A phenylalanine on one of the target's helices sits where several side chains of a small binder converge. The target is a diguanylate cyclase domain-containing protein from Bacillus thuringiensis, and the partner was a 94-residue minibinder.

Target sequence: MKQQQEEINYLAFHDTVTEIGNRIFFQQELDRSIKRVQKTQDKFGLLYIDLNRFKTINDTLGHSIGDRVLKEVAKRFRTCLSPTIPLARIGGDEFAIIVHNQTEQQLLNLCKTLFLITEEPFVVNQHSFYLSLSIGIAVYPFKTLFL

Starting binder: EDKLVIDIVVIEIGDDEVEVEASPGVKLDVEAEKKGDTYDIRISDEDDSVDFTAKAGSLKAYAVRARPASSSSPSSGMLEAIKPMRPAIALLLA

Backbone model:
């Protein structure tokens, strides 16, 4: 009974392909971050990440290879993040990260780290290829007085 | 090794104005029109454009991409990097 309930809770908040957080998990973490910064002088950055040309991999090599690519991407992202930093797969090739209390330079350094760890070629079932990222950041809350 | 260069576009969406800064050599056109307490924003290059809406006074947003230092124009591909900015903003406005 407890093990079955724990498995149901796990599946409700985790992406089945990559095992990182899913969209529901991420929305919950985002709501918590918004409430936290409303009670404090904190701020956070939301990083939204697309895998460029991932659809081409699925179309060319099939969804089984695509899923293994997503697993490898998630592993690489997890490697460079503290375990407490929310990391989720929001959709097919879309990932999101929340980081608190970062300067602009720290956010850009995180982006650089993410770019660098994905520069290594992806090797899946003897296929070797490269991916690139596009990253959007929104900083919340934004107020001119803290600039 | 070939060094990565990080190009950025920064958008500050203030109460009364939208300010845009971009990395050297990035050439983008930005149009912003205030409608009540929101802005309609268009960012474009020669070939394409990205449109989005944001609440006035609410956000600082960034589009970030990496290129090899040996690559061609800094503007090349920057519009593709701007596209993730839209869902980042949208998640905060929900």
């Amino acid at each position: 009974m407890k093990q079955q309930q724990e498995e149901i809770n796990y599946l409700a908040f985790h992406d089945t392909v990559t095992e990182i957080g899913n969209r529901i998990f991420f929305q919950q973490e985002l709501d918590r971050s918004i409430k936290r910064v409303q009670k404090t002088q904190d701020k956070f950055g939301l990083l939204y990440i697309d895998l460029n040309r991932f659809k081409t991999i699925n179309d060319t090599l099939g969804h089984s290879i695509g899923d293994r690519v997503l697993k490898e991407v998630a592993k690489r992202f997890r490697t460079c993040l503290s375990p407490t930093i929310p990391l989720a797969r929001i959709g097919g090739d879309e990932f999101a990260i929340i980081v608190h209390n970062q300067t602009e330079q720290q956010l850009l350094n995180l982006c650089k780290t993410l770019f660098l760890i994905t520069e290594e070629p992806f090797v899946v079932n003897q296929h070797s290829f490269y991916l690139s990222l596009s990253i959007g950041i929104a900083v919340y809350p934004f107020k001119t007085l803290f600039l | 090794e070939d060094k990565l260069v990080i190009d950025i576009v920064v958008i500050e969406i203030g109460d009364d104005e939208v300010e845009v800064e971009a990395s050297p050599g990035v050439k983008l056109d930005v149009e912003a029109e205030k409608k009540g307490d929101t802005y309609d924003i268009r960012i474009s290059d020669e070939d394409d454009s990205v449109d989005f809406t944001a609440k006035a006074g609410s956000l600082k947003a960034y589009a970030v991409r990496a290129r090899p230092a040996s690559s061609s124009s800094p503007s090349s591909g920057m519009l593709e990097a701007i596209k993730p900015m839209r869902p980042a903003i949208a998640l905060l406005l929900a």

All structures and effects described here were computed, and none was confirmed by experiment.

That phenylalanine, the target's F115, lay against the binder's first and sixth strands. The sixth strand also paired through its backbone with target I135, I137 and V139, while a binder helix covered the sheet around target L46 and Y48. Each candidate added swaps to the working design, the best binder so far, and was compared with it. Swaps are always in the binder, and the residues they touch are the target's.

The first candidate was Y62W, in the sixth strand, where the tyrosine hydrogen-bonded to target E104 and packed against E104, I137 and V139. The swap was predicted to weaken binding sharply. Tryptophan kept the packing and backbone pairing but lost the bond to E104, suggesting that the tyrosine's hydroxyl mattered.

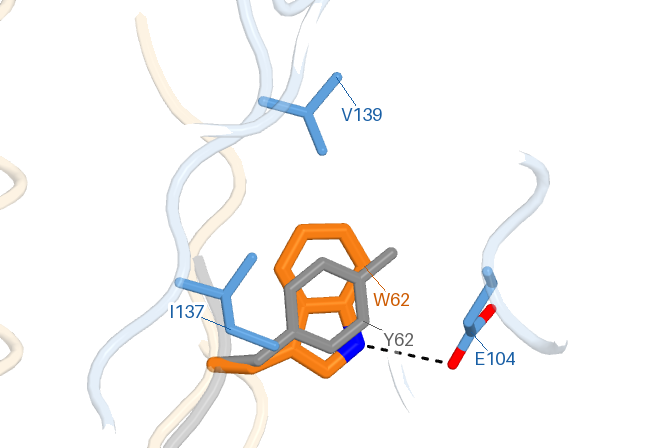
Y62W beside target E104, I137 and V139, with the old side chain gray, the new one orange and target residues blue. Throughout, dashed lines are the polar contacts of just the one model drawn; the text goes by what most predictions agree on, which may be fewer bonds.

K60S and V64A came next, on the same strand. K60 formed a salt bridge with target E104, and V64 rested on C111 and F115. Computed binding fell steeply, and the model could no longer place the binder with confidence. Losing the charge, the hydrophobic cover or both could have been responsible.

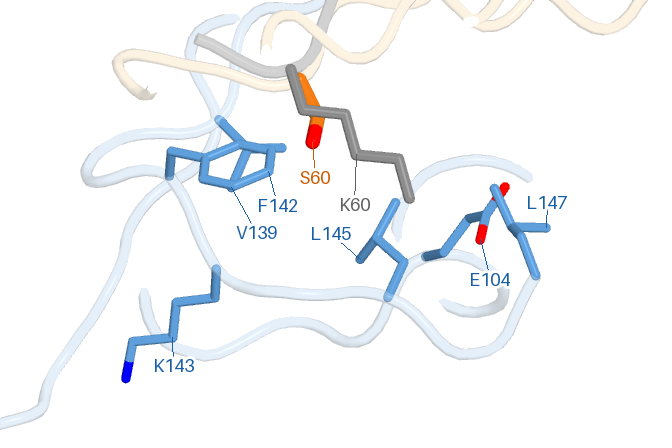
K60S with target E104, V139, F142 and K143.

K60Y replaced that lysine again, alongside L92W in the helix, where leucine nestled among target F44, L46, A138 and Y140. The modelled interaction got much weaker, with no reliable binding position. Tyrosine cannot form the salt bridge and tryptophan may have crowded the pocket, but neither swap was tested alone.

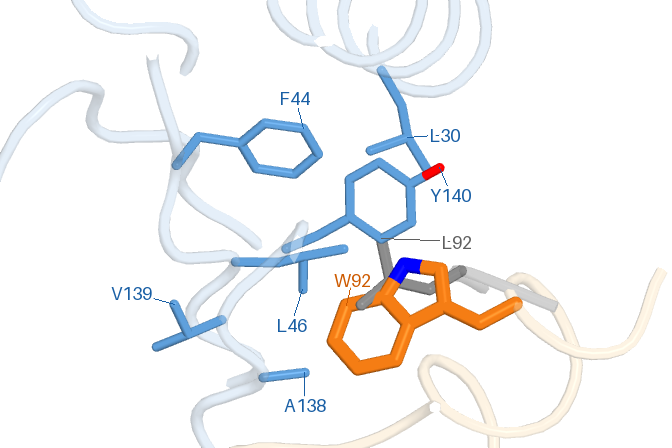
L92W, laid onto the earlier design's pose, among target F44, L46, A138 and Y140.

R65Y changed a sixth-strand arginine that only grazed target F115. It was predicted to be harmful. The tyrosine merely brushed F115 and L133, so the contacts offered little explanation.

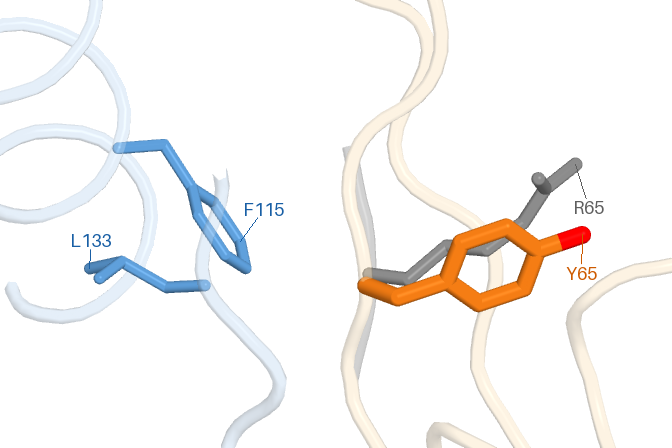
R65Y near target F115 and L133.

R65K tried lysine there, while L92Q put a polar side chain into the pocket by target F44 and L46. Computed binding held about level, and the working design stayed. K65 packed on target S134 and Q92 kept only Y140, while the helix traded several contacts. Gains and losses may have cancelled.

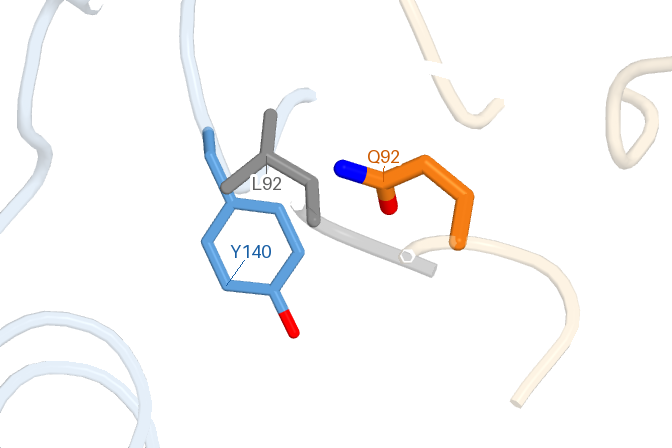
L92Q near target Y140, with the old binder laid onto the new pose.

A66L enlarged a sixth-strand alanine lying on target F115, and E80I replaced a helix glutamate at the fringe of S134. This candidate was expected to be a far weaker binder, and its placement was uncertain. Crowding against F115 was one possible cause.

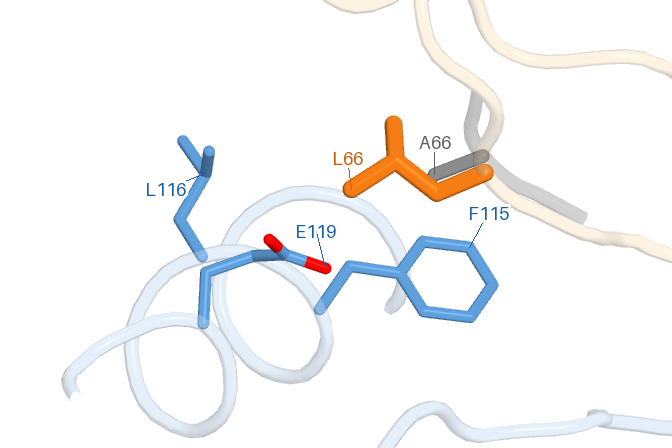
A66L facing target F115, L116 and E119.

G57F and L59K altered a loop glycine and a nearby strand leucine, both in light contact with target F142. Computed binding dropped heavily. F57 only skimmed target K143, while K59 packed on F142 and binder S58 settled against both. These contacts did not explain the loss, though the loop may have needed glycine's flexibility.

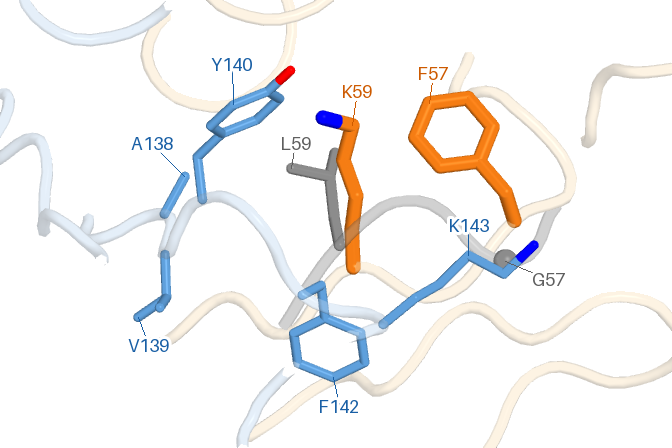
G57F and L59K near target V139, F142 and K143.

I8P changed a first-strand residue resting on target L108, and A61T a sixth-strand one just reaching I137 and A138. The modelled interaction got weaker. P8 still met L108 and T61 packed on A138, but proline lacks a backbone NH and may have disturbed the binder's sheet.

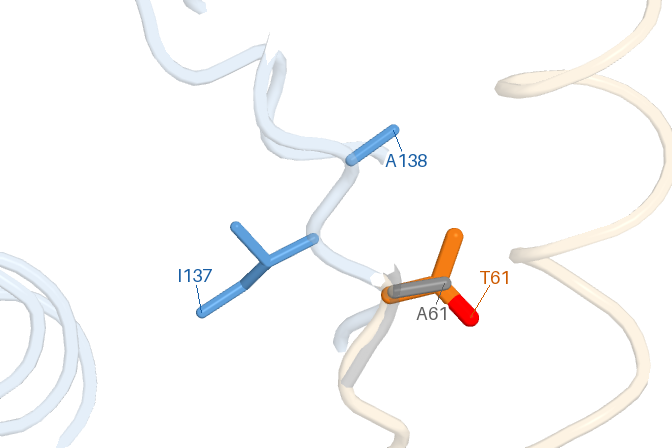
A61T beside target I137 and A138.

A66I returned to the alanine on target F115, this time alone. It was predicted to weaken binding. Isoleucine reached target K112 as well as F115, yet binder I6 lost its hold on F115. Like the leucine candidate, this suggested little spare room.

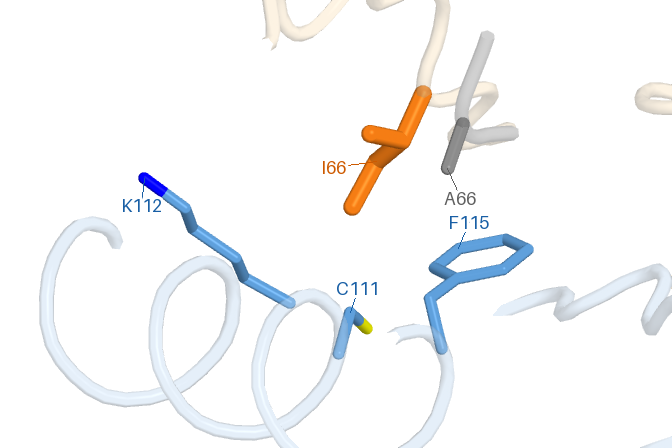
A66I with target C111, K112 and F115.

I6L reshaped the first-strand residue against target K112 and F115, and R65K again replaced the arginine skirting F115. Computed binding went up, and both swaps entered the working design. L6 packed on target L108 and F115, while K65 lightly touched N52, F115 and S134. Leucine may have fitted the helix face better, although its share could not be separated from the lysine's.

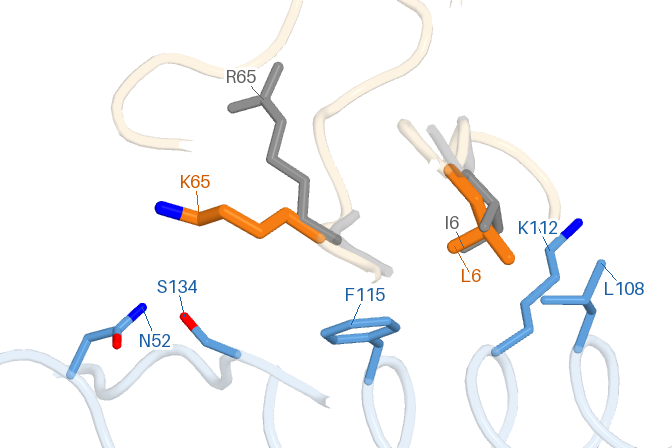
I6L and R65K with target N52, L108, K112, F115 and S134.

E80N removed the charge from a helix residue at the edge of target N52 and S134. It was predicted to be harmless but no help, and was not kept. Asparagine stayed in faint contact with S134, as fits a peripheral position.

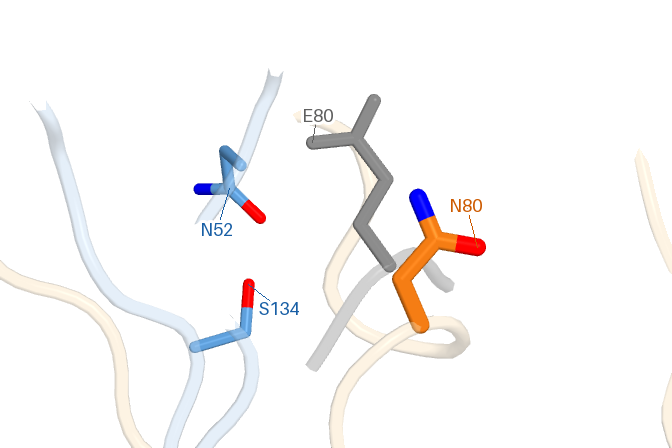
E80N near target N52 and S134.

P84A and L91Y both lay in the helix, where the proline packed on target Y48 and the leucine on L30. The pair was predicted to strengthen binding and was carried forward. Y91 spread across target F26, L30, Y48 and I90 and hydrogen-bonded to R23. A84 made only light contacts, while binder K65 gained hydrogen bonds to target N52, S134 and the backbone of L133. The ring probably filled an underused hydrophobic patch, and losing the proline may have let the helix settle.

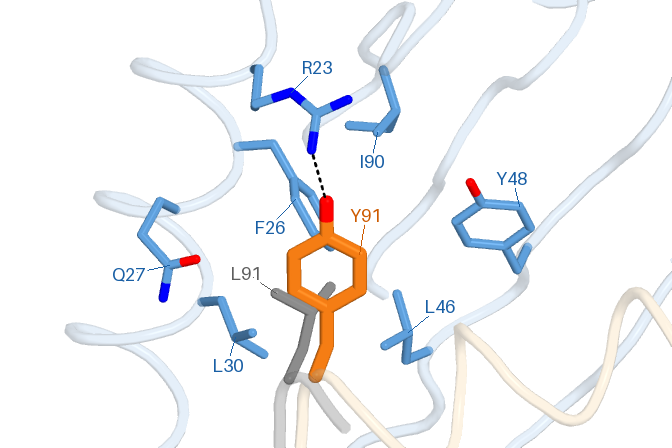
L91Y among target R23, F26, L30, Y48 and I90.

L92M revisited the pocket formed by target F44, L46, A138, Y140 and F142, and L93K changed a neighbor that scarcely met F142. The modelled interaction was essentially unchanged, so neither was adopted. Methionine, similarly hydrophobic, reproduced leucine's contacts, and K93 found no lasting partner.

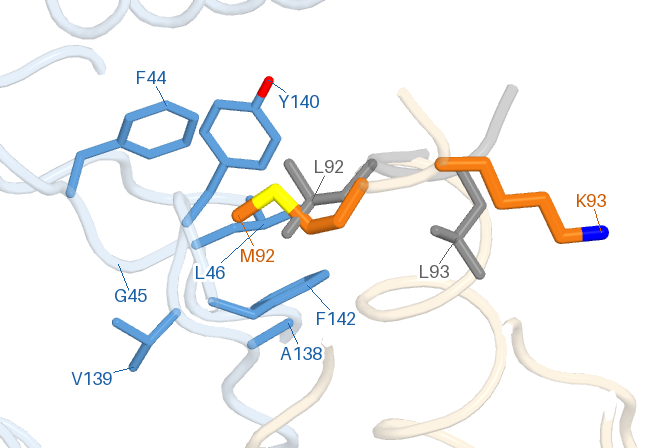
L92M and L93K near target F44, L46, A138, Y140 and F142.

L6S shrank the leucine lying on target L108, K112 and F115, while V64I enlarged the valine on C111 and F115. Computed binding went down. I64 added target I137, but S6 retained only a trace of contact with F115, and binder K65 lost its hydrogen bonds. Uncovering the target's helix was a plausible cost.

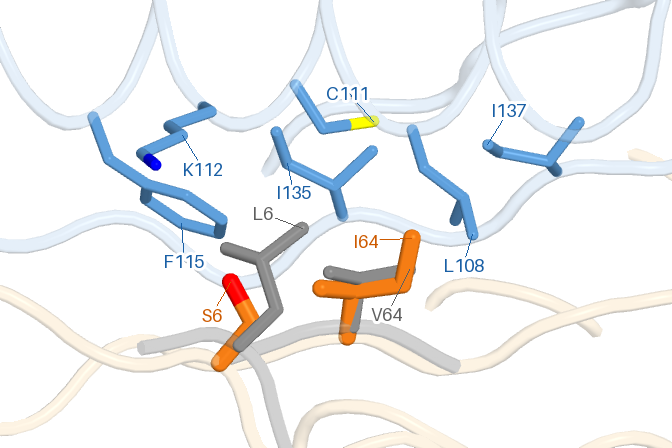
L6S and V64I with target L108, C111, K112, F115 and I137.

L4Q and L6G replaced two first-strand leucines, L4 on target F115, L116 and E119, and L6 on L108, K112 and F115. The result was expected to be a much weaker binder. Neither new residue held a stable contact, which again pointed to the value of hydrophobic cover around F115.

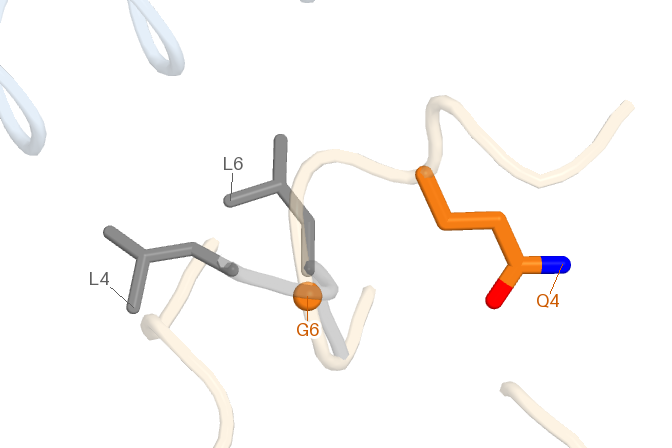
L4Q and L6G, with the old binder laid onto the new pose and no target residue close enough to draw.

A88W put a large ring in place of a helix alanine on target L46. Computed binding hardly moved, and the alanine stayed. Tryptophan reached target R23, F26, Q27, L30, Y48 and I90, but binder L6, K65 and P87 each gave up a contact. The rearrangement seemed to offset the added packing.

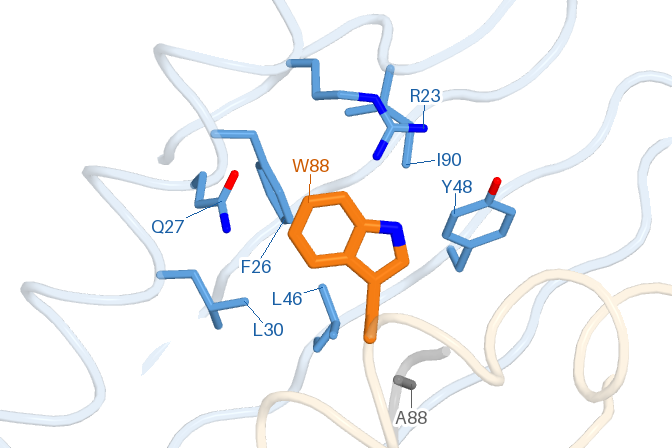
A88W with target R23, F26, Q27, L30, Y48 and I90, the old binder laid onto the new pose.

P87K replaced a helix proline that leaned on target Y48. It was predicted to be helpful and joined the working design. Lysine kept the Y48 contact and added a salt bridge to target E94. Its long chain and charged tip probably suited an aromatic ring with an acid nearby, and the helix may also have benefited from losing a proline.

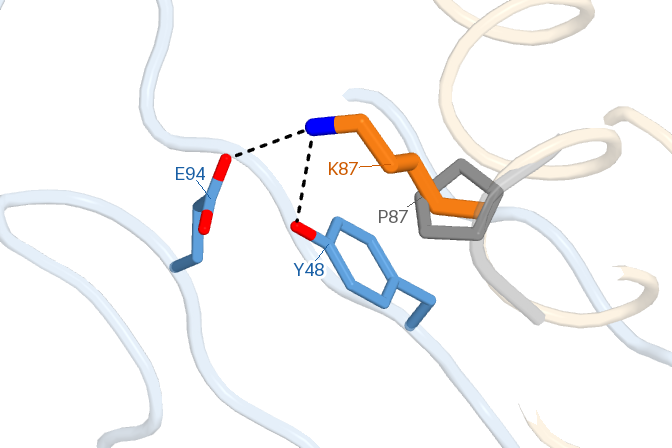
P87K with target Y48 and E94.

D2E lengthened a loop aspartate salt-bridged to target K112, and E12D shortened a first-strand glutamate that by then had no regular partner. The pair was predicted to be neutral and was left out. E2 preserved the salt bridge and D12 remained unengaged, so acid length appeared to matter little.

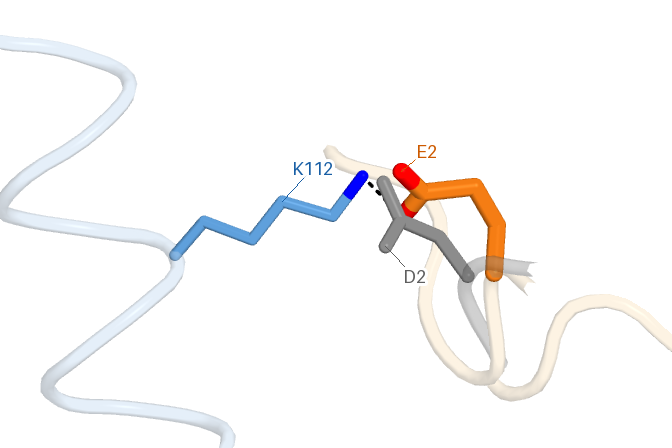
D2E beside target K112.

The best design overall carried I6L, R65K, P84A, P87K and L91Y. It was expected to be a far stronger binder than the start, and its interface was modelled with confidence.

Final binder: EDKLVLDIVVIEIGDDEVEVEASPGVKLDVEAEKKGDTYDIRISDEDDSVDFTAKAGSLKAYAVKARPASSSSPSSGMLEAIKAMRKAIAYLLA

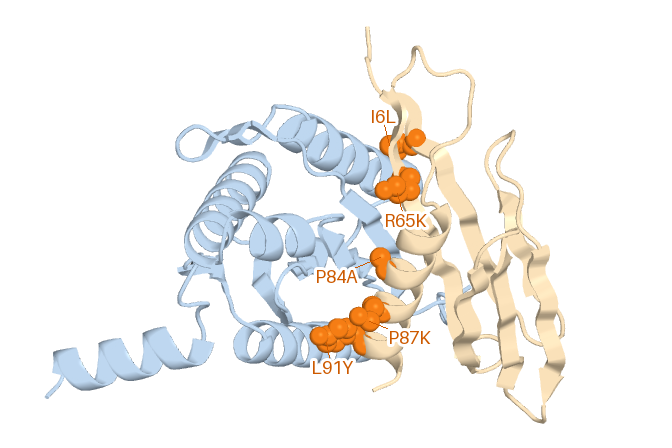
The final complex, with the target pale blue, the binder pale orange and side chains that differ from the start as orange spheres.

For this target, the predictions favored a binder strand paired with target I135, I137 and V139, presenting K60 and Y62 to target E104. They favored aliphatic cover around target F115, from leucines at binder positions 4 and 6, valine at 64 and a small alanine at 66. Along the binder's helix, the preferred design set Y91 on the patch around target F26 and L30, with alanine at 84 and K87 between target Y48 and E94. Leucine or methionine at 92 filled the pocket by target F44 and L46, and binder K65 supplied hydrogen bonds around target N52 and S134.

The predictions argued against tryptophan at 62, tyrosine at 65 and added bulk at 66. Candidates that replaced K60, stripped the first strand's leucines, put proline in that strand or changed G57 and L59 also fared poorly, though always with two swaps at once. Extra contact alone, as with tryptophan at 88, did not ensure stronger predicted binding.